Designing a minibinder for an AraC-like ligand binding domain

A binder at this site must accommodate charged lysines, exposed backbone groups and nonpolar side chains on one surface, making up for the water it strips from each polar group. The target is an AraC-like ligand binding domain protein from Pirellulaceae, and the binder is a helical protein of 92 residues.

Target sequence: MDQLPGKLIDLNDVGSGDDPKPKLLIKTGPMNVMRLVLSAGKSIAEHKAAKEITVQCVAGAVEFTTMGETLRMTPGTMLFLPPGELHSLMATEDSVVLVTKAN

Starting binder: SEEEEFEEEVSDILNDAIVPLGYQFKDGAVSKEQIKALQDASVEEKLRFLFGIKDEKIQEYIRDFLLEFASRMESEKHRAKLLREIKEAESQ

Predicted complex (target, then binder):
């Protein structure tokens, strides 16, 4: 179990590039934190979250489409979406994305 | 209500499990139309869909994801309900 108070989680420790599973890294009462791993060229189809989210690019590069705009996310960039806001993603490089969601 | 809270929380996390099926295992495992249609479906409907997928690697992913989530749920009542619904969906 990766979630322990005061213990570091290495977001880039994702194993091989052929094991791209989303992982629930942290779940508390108020929030969930998920790590997405996308191989270059993979897309996440348009969808929405029921609660507010933040999306952070940790590694690689992602084209993030929302609100009629496509934004290039690189490491160190982050955005926020209100509940129900449709979005999609396309990884232009092998990427790691962190999604924090209100609960 | 507690039932509404359960449905909202679990339905949302199930969408997090469903969306990657459009890219992670192979193209065509779950279509964009199926993903869109499922986002507003009930927890029961989502679980039946997920456990109805005939692919061993996908089933392993779904089970691992949901059991990790269930193990971290604060409400024991909600956790027990989710585990029961998973078992019901697995038995279809």
């Amino acid at each position: 179990m990766d979630q322990l108070p005061g213990k570091l989680i290495d977001l880039n420790d994702v194993g091989s590039g052929d094991d791209p599973k989303p992982k629930l890294l942290i779940k508390t009462g108020p929030m969930n934190v998920m790590r997405l791993v996308l191989s270059a060229g993979k897309s996440i189809a348009e969808h929405k979250a029921a609660k507010e989210i933040t999306v952070q690019c940790v590694a690689g590069a992602v084209e993030f489409t929302t609100m009629g705009e496509t934004l290039r996310m690189t490491p160190g960039t982050m955005l926020f979406l209100p509940p129900g806001e449709l979005h999609s993603l396309m990884a232009t490089e092998d990427s790691v994305v962190l999604v924090t969601k209100a609960n | 209500s507690e039932e509404e809270e359960f449905e909202e929380e679990v339905s949302d996390i199930l969408n997090d499990a469903i969306v990657p099926l459009g890219y992670q295992f192979k193209d065509g495992a779950v279509s964009k139309e199926q993903i869109k249609a499922l986002q507003d479906a009930s927890v029961e409907e989502k679980l039946r869909f997920l456990f109805g997928i005939k692919d061993e690697k996908i089933q392993e992913y779904i089970r691992d994801f949901l059991l990790e989530f269930a193990s971290r749920m604060e409400s024991e009542k909600h956790r027990a309900k989710l585990l029961r619904e998973i078992k019901e969906a697995e038995s279809q």

All structures are computed, and each edit's effect is inferred from the predicted interface rather than measured. Edits are always made to the best binder so far, called the parent.

1. Problem: Binder R72, in helix 4, lies against target Q3 and K27 and hydrogen-bonds to the backbone of L24 and L25. What does R to M at position 72 do? Solution: Predicted binding is essentially unchanged, so the starting binder remains the parent. Methionine rests against target Q3, L24 and K27, and this packing may offset the lost hydrogen bonds.

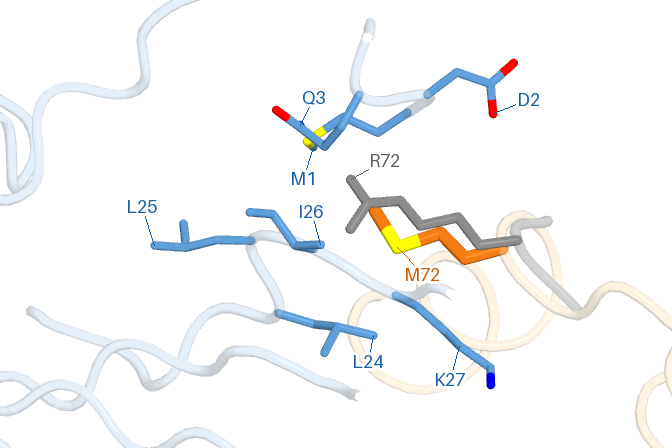
R to M at position 72, with the old side chain gray, the new one orange and target residues, including Q3, L24 and K27, blue. Dashes in these pictures mark polar contacts in a single prediction; the text goes by what most predictions agree on, which may be fewer bonds.

2. Problem: Binder loop residue M73 only grazes target K27. How does M to E at position 73 fare? Solution: The edit is predicted to boost binding, and this design becomes the parent. Glutamate forms a salt bridge with target K27, probably using a charge that methionine cannot complement.

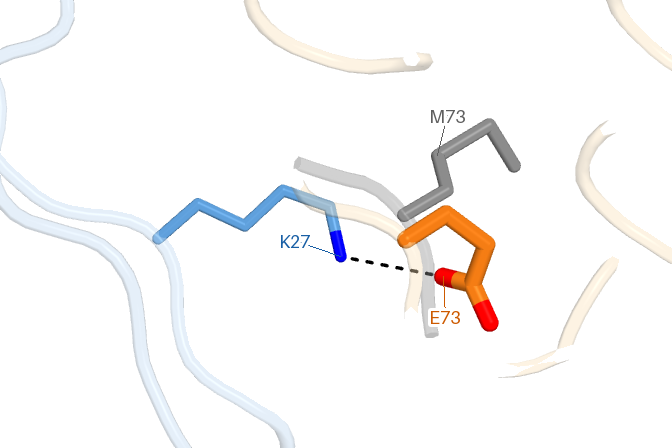
M to E at position 73, beside target K27.

3. Problem: This design combines Q to E at position 24, R to M at position 72 and E to M at position 73. Binder Q24, in helix 1, hydrogen-bonds to the target backbone at P20 and V37, binder R72 does so at M1 and L24, and binder E73 pairs with target K27. What follows? Solution: Together the edits are predicted to diminish binding. Those bonds disappear, and binder E24 sits near the like charge of target D19. Repulsion and the missing salt bridge may both contribute.

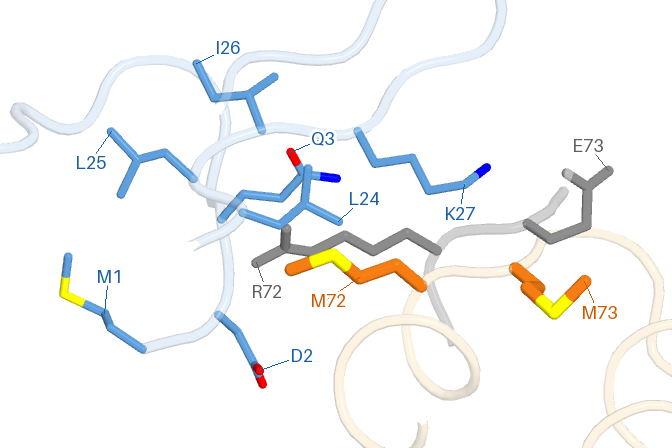
R to M at position 72 and E to M at position 73, near target L24 and K27.

4. Problem: With E73 in the parent, binder R72 contacts target Q3 and K27 and bonds to the backbone of M1 and L24. What does R to M at position 72 do here? Solution: Predicted binding again holds steady, and the edit is not kept. Methionine meets target L24 and K27, while gains and losses elsewhere appear to cancel.

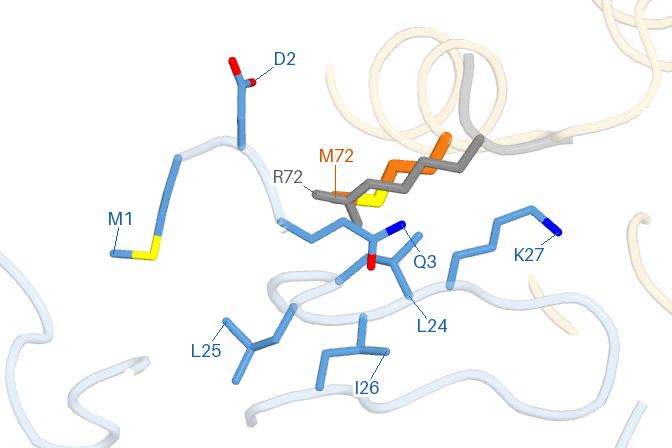
R to M at position 72, near target M1, L24 and K27.

5. Problem: Binder Q39, in helix 2, hydrogen-bonds to the backbone of target E46 and K48. In helix 4, binder K57 brushes target K21, and binder E68 touches target M1 near the acidic D2. What comes of Q to F at position 39, K to E at position 57 and E to Y at position 68? Solution: They are predicted to diminish binding sharply, and the binder cannot be placed reliably. Phenylalanine cannot make glutamine's hydrogen bonds, a possible cause that this design does not isolate.

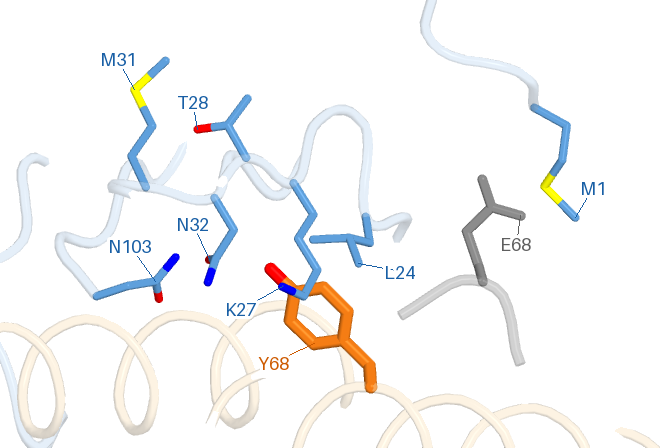
E to Y at position 68, laid onto the parent's pose near target M1, L24 and K27.

6. Problem: Binder D12, in helix 1, forms a salt bridge with target K101 and a hydrogen bond to the A50 backbone. What is the effect of D to S at position 12? Solution: The edit is predicted to diminish binding. Serine retains only a hydrogen bond to target K101, suggesting that aspartate's charge and reach matter.

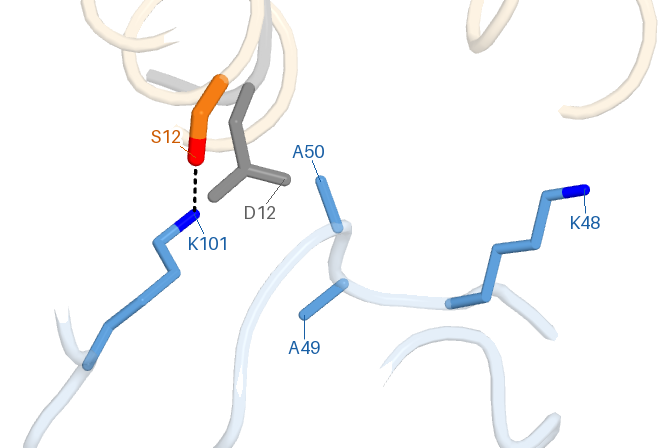
D to S at position 12, near target A50 and K101.

7. Problem: Binder D12 pairs with target K101, binder loop residue D40 with target K48, and binder F65, in helix 4, leans on target M34. How do D to W at position 12, D to E at position 40 and F to M at position 65 fare? Solution: This combination is predicted to diminish binding greatly. No dependable pose emerges, though bulky, neutral tryptophan plausibly fits poorly where aspartate sits. The other edits may share responsibility.

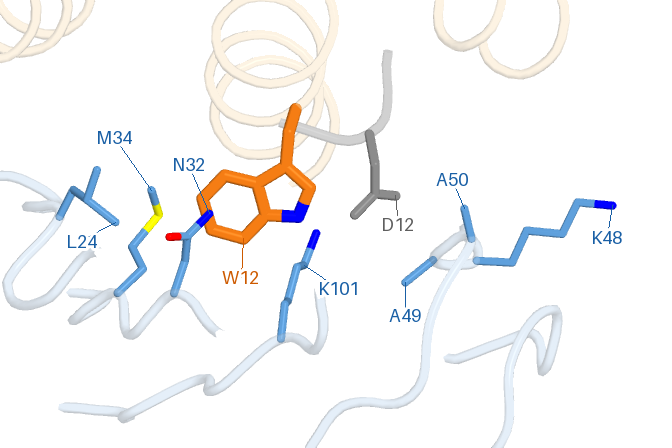
D to W at position 12, near target M34, A50 and K101.

8. Problem: Binder D12, V19 and F65 contact target K101, H47 and M34, respectively. What results from D to Y at position 12, V to T at position 19 and F to W at position 65? Solution: These edits are also predicted to diminish binding steeply, leaving the new contacts uncertain. Lost charge, a more polar position 19 and crowding by larger rings are all possible causes.

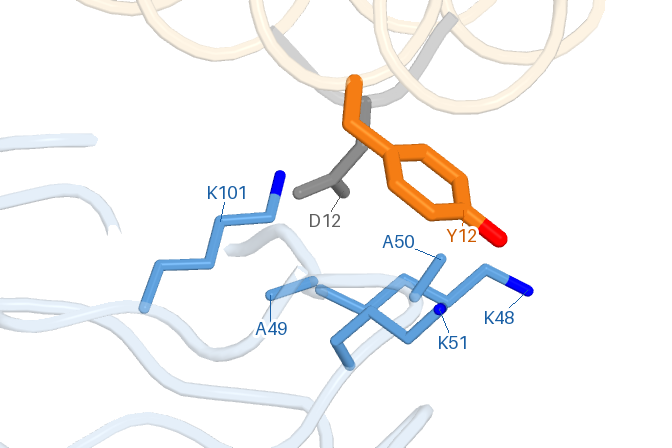
D to Y at position 12, near target A50, K51 and K101.

9. Problem: Binder D12 and E73 pair with target K101 and K27, while binder E60 has no lasting partner. What about D to S at position 12, E to K at position 60 and E to M at position 73? Solution: The set is predicted to diminish binding. Its pose is unresolved, but removing acids that face lysines is a likely explanation, consistent with designs 2 and 6.

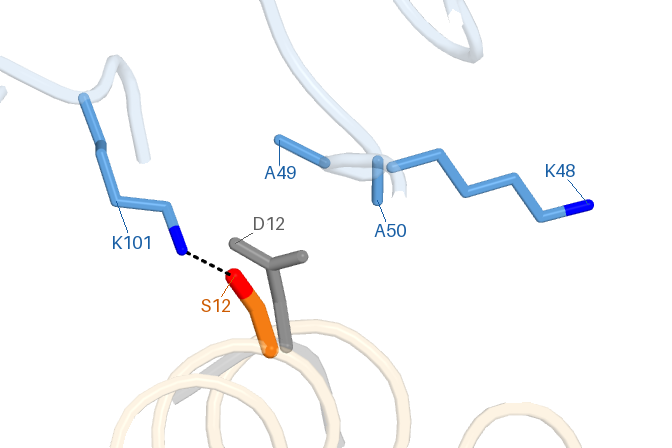
D to S at position 12, with target A49, A50 and K101.

10. Problem: Binder Q24 and R72 bond to the target backbone, and binder E73 pairs with target K27. How does binding respond to Q to N at position 24, R to L at position 72 and E to M at position 73? Solution: The edits are predicted to diminish it, with no trustworthy pose. Undoing design 2 probably contributes, and the shorter asparagine may not reach glutamine's partners.

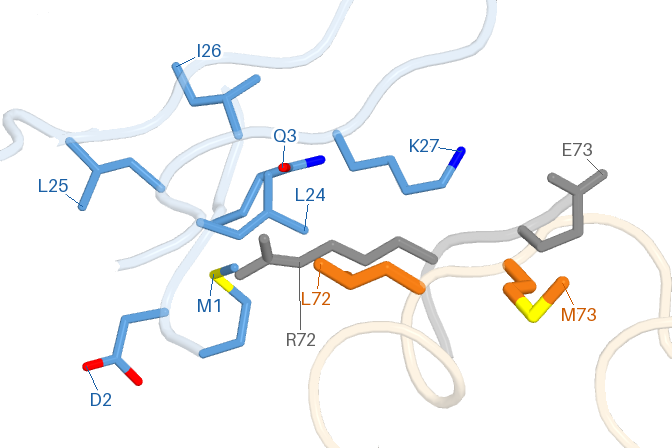
R to L at position 72 and E to M at position 73, near target Q3, L24 and K27.

11. Problem: Binder E85, in helix 5, makes no consistent contact with the target. What does E to Q at position 85 do? Solution: Predicted binding stays about level, and design 2 remains the parent. Glutamine finds no partner either, which probably explains the tolerance.

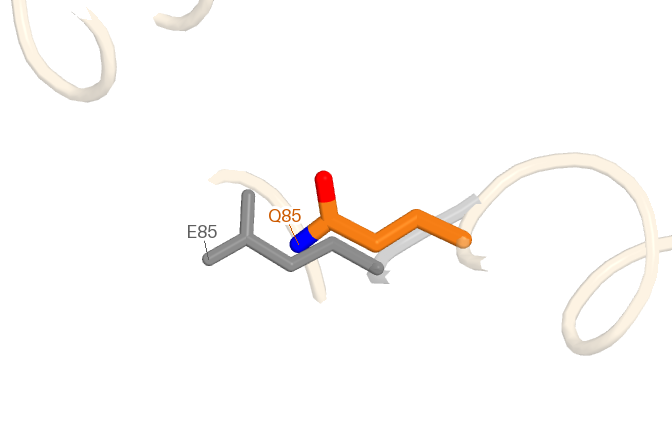
E to Q at position 85, with no target residue close enough to draw.

12. Problem: Binder P20, in helix 1, touches target P22; binder D64 has no regular partner; and binder R72 bonds to the backbone of target M1 and L24. What follows from P to I at position 20, D to E at position 64 and R to M at position 72? Solution: They are predicted to boost binding greatly, and all pass into the new parent. Binder I20 still touches target P22, binder E64 remains unengaged, and binder M72 nestles against target Q3, L24, I26 and K27. Isoleucine and glutamate generally suit helices better than proline and aspartate, so steadier helices may help. Methionine alone makes little difference in design 4, but no single edit can claim the gain.

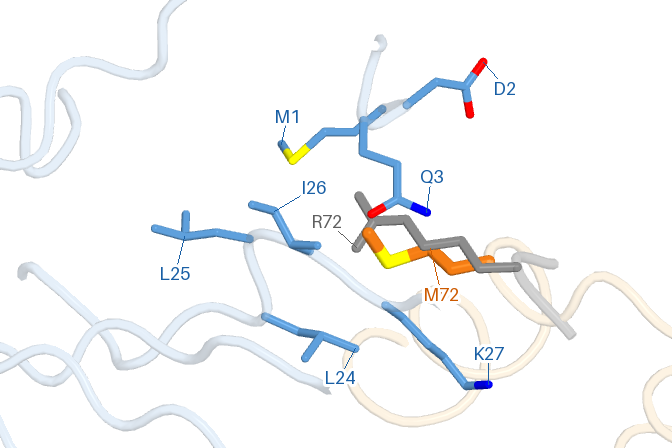
R to M at position 72, with target Q3, L24, I26 and K27.

13. Problem: Binder E8, D12 and E73 form salt bridges with target K51, K101 and K27, respectively. What comes of E to K at position 8, D to E at position 12 and E to M at position 73? Solution: The combination is predicted to diminish binding severely. Binder E12 preserves aspartate's main bonds, but positions 8 and 73 lose their salt bridges. Those losses are the likelier cause, perhaps with repulsion between binder K8 and target K51.

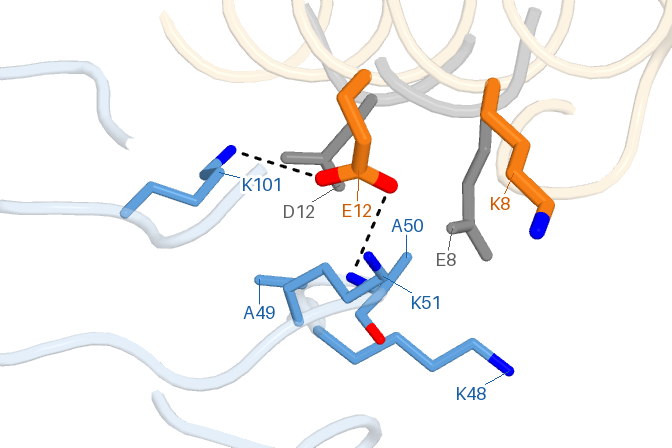
D to E at position 12 and E to K at position 8, near target A50, K51 and K101.

14. Problem: Binder K81, in helix 5, has no persistent target contact. How does K to R at position 81 fare? Solution: Although it conserves charge, the edit is predicted to diminish binding. Arginine also stays unengaged, and binder Q24 gains a hydrogen bond to target D19, so the contacts do not explain the result.

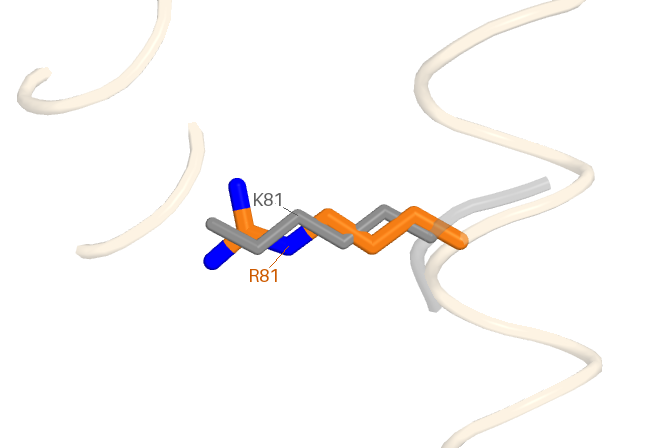
K to R at position 81, with no target residue close enough to draw.

15. Problem: Binder E44, in helix 3, likewise lacks a regular target partner. What does E to K at position 44 do? Solution: The reversal is predicted to diminish binding. Lysine finds no partner, and small packing shifts elsewhere offer no clear explanation. Added positive charge might be unfavorable against a lysine-rich site.

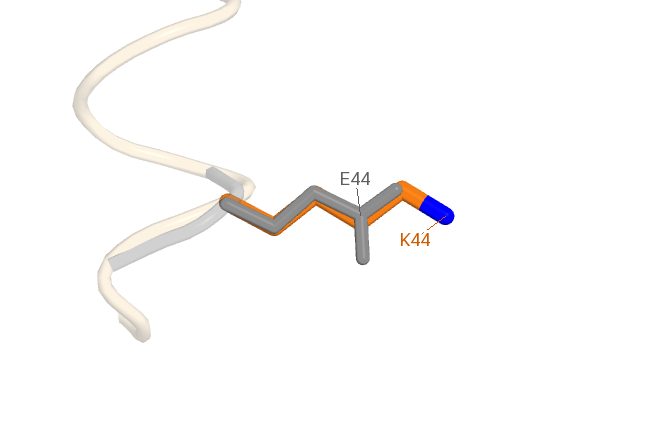
E to K at position 44, with no target residue close enough to draw.

16. Problem: Binder E8 pairs with target K51; binder I35, in helix 2, skims target A45, E46 and H47; and binder E68 grazes target M1, K23 and L24. What results from E to Q at position 8, I to Y at position 35 and E to W at position 68? Solution: The edits are predicted to diminish binding sharply, and the binder's placement is uncertain. Neutralizing position 8 and adding bulky rings at the interface's edge could each contribute.

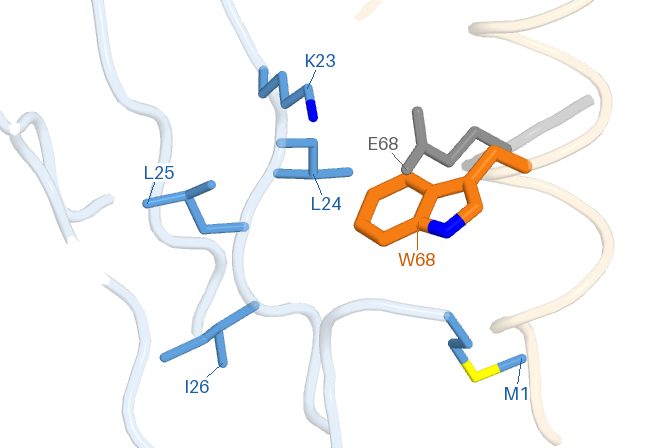
E to W at position 68, near target M1, K23 and L24.

The best overall is design 12, predicted to bind far better than the start, with a confidently modelled interface. It carries P to I at position 20, D to E at position 64, R to M at position 72 and M to E at position 73.

Final binder: SEEEEFEEEVSDILNDAIVILGYQFKDGAVSKEQIKALQDASVEEKLRFLFGIKDEKIQEYIREFLLEFASMEESEKHRAKLLREIKEAESQ

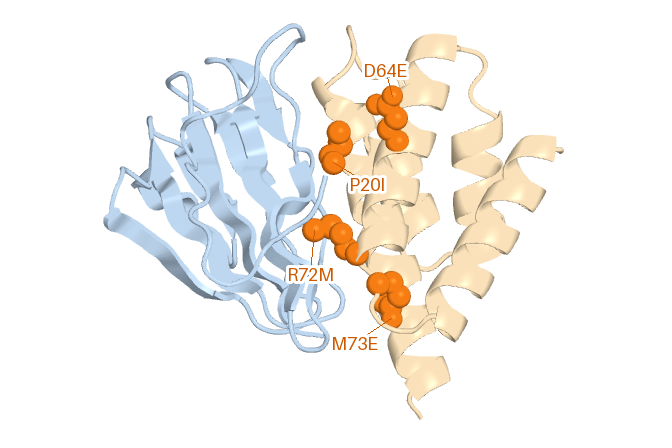
The final complex, with the target pale blue, the binder pale orange and side chains that differ from the start as orange spheres.

The predictions favor acids facing this target's lysines: binder E8 at target K51, binder E9 and E73 at K27, binder D12 and D16 at K101, and binder D40 at K48. Single edits support this directly at positions 12 and 73. Nonpolar and aromatic side chains supply packing, with binder V19 on target H47, I20 on target P22, Y23 on target L38 and I44, F65 on target M34, and F69 and M72 around target L24. Binder Q24 and Q39 offer neutral polar groups to the target's loops. Most of these positions are never varied alone, so their requirements are less certain.

The predictions also appear to favor helix-friendly residues at positions 20 and 64. They disfavor removing the acids that face lysines, along with combinations that introduce large aromatic rings at positions such as 12, 39 and 68. Even edits away from the interface, as at binder positions 44 and 81, can diminish predicted binding.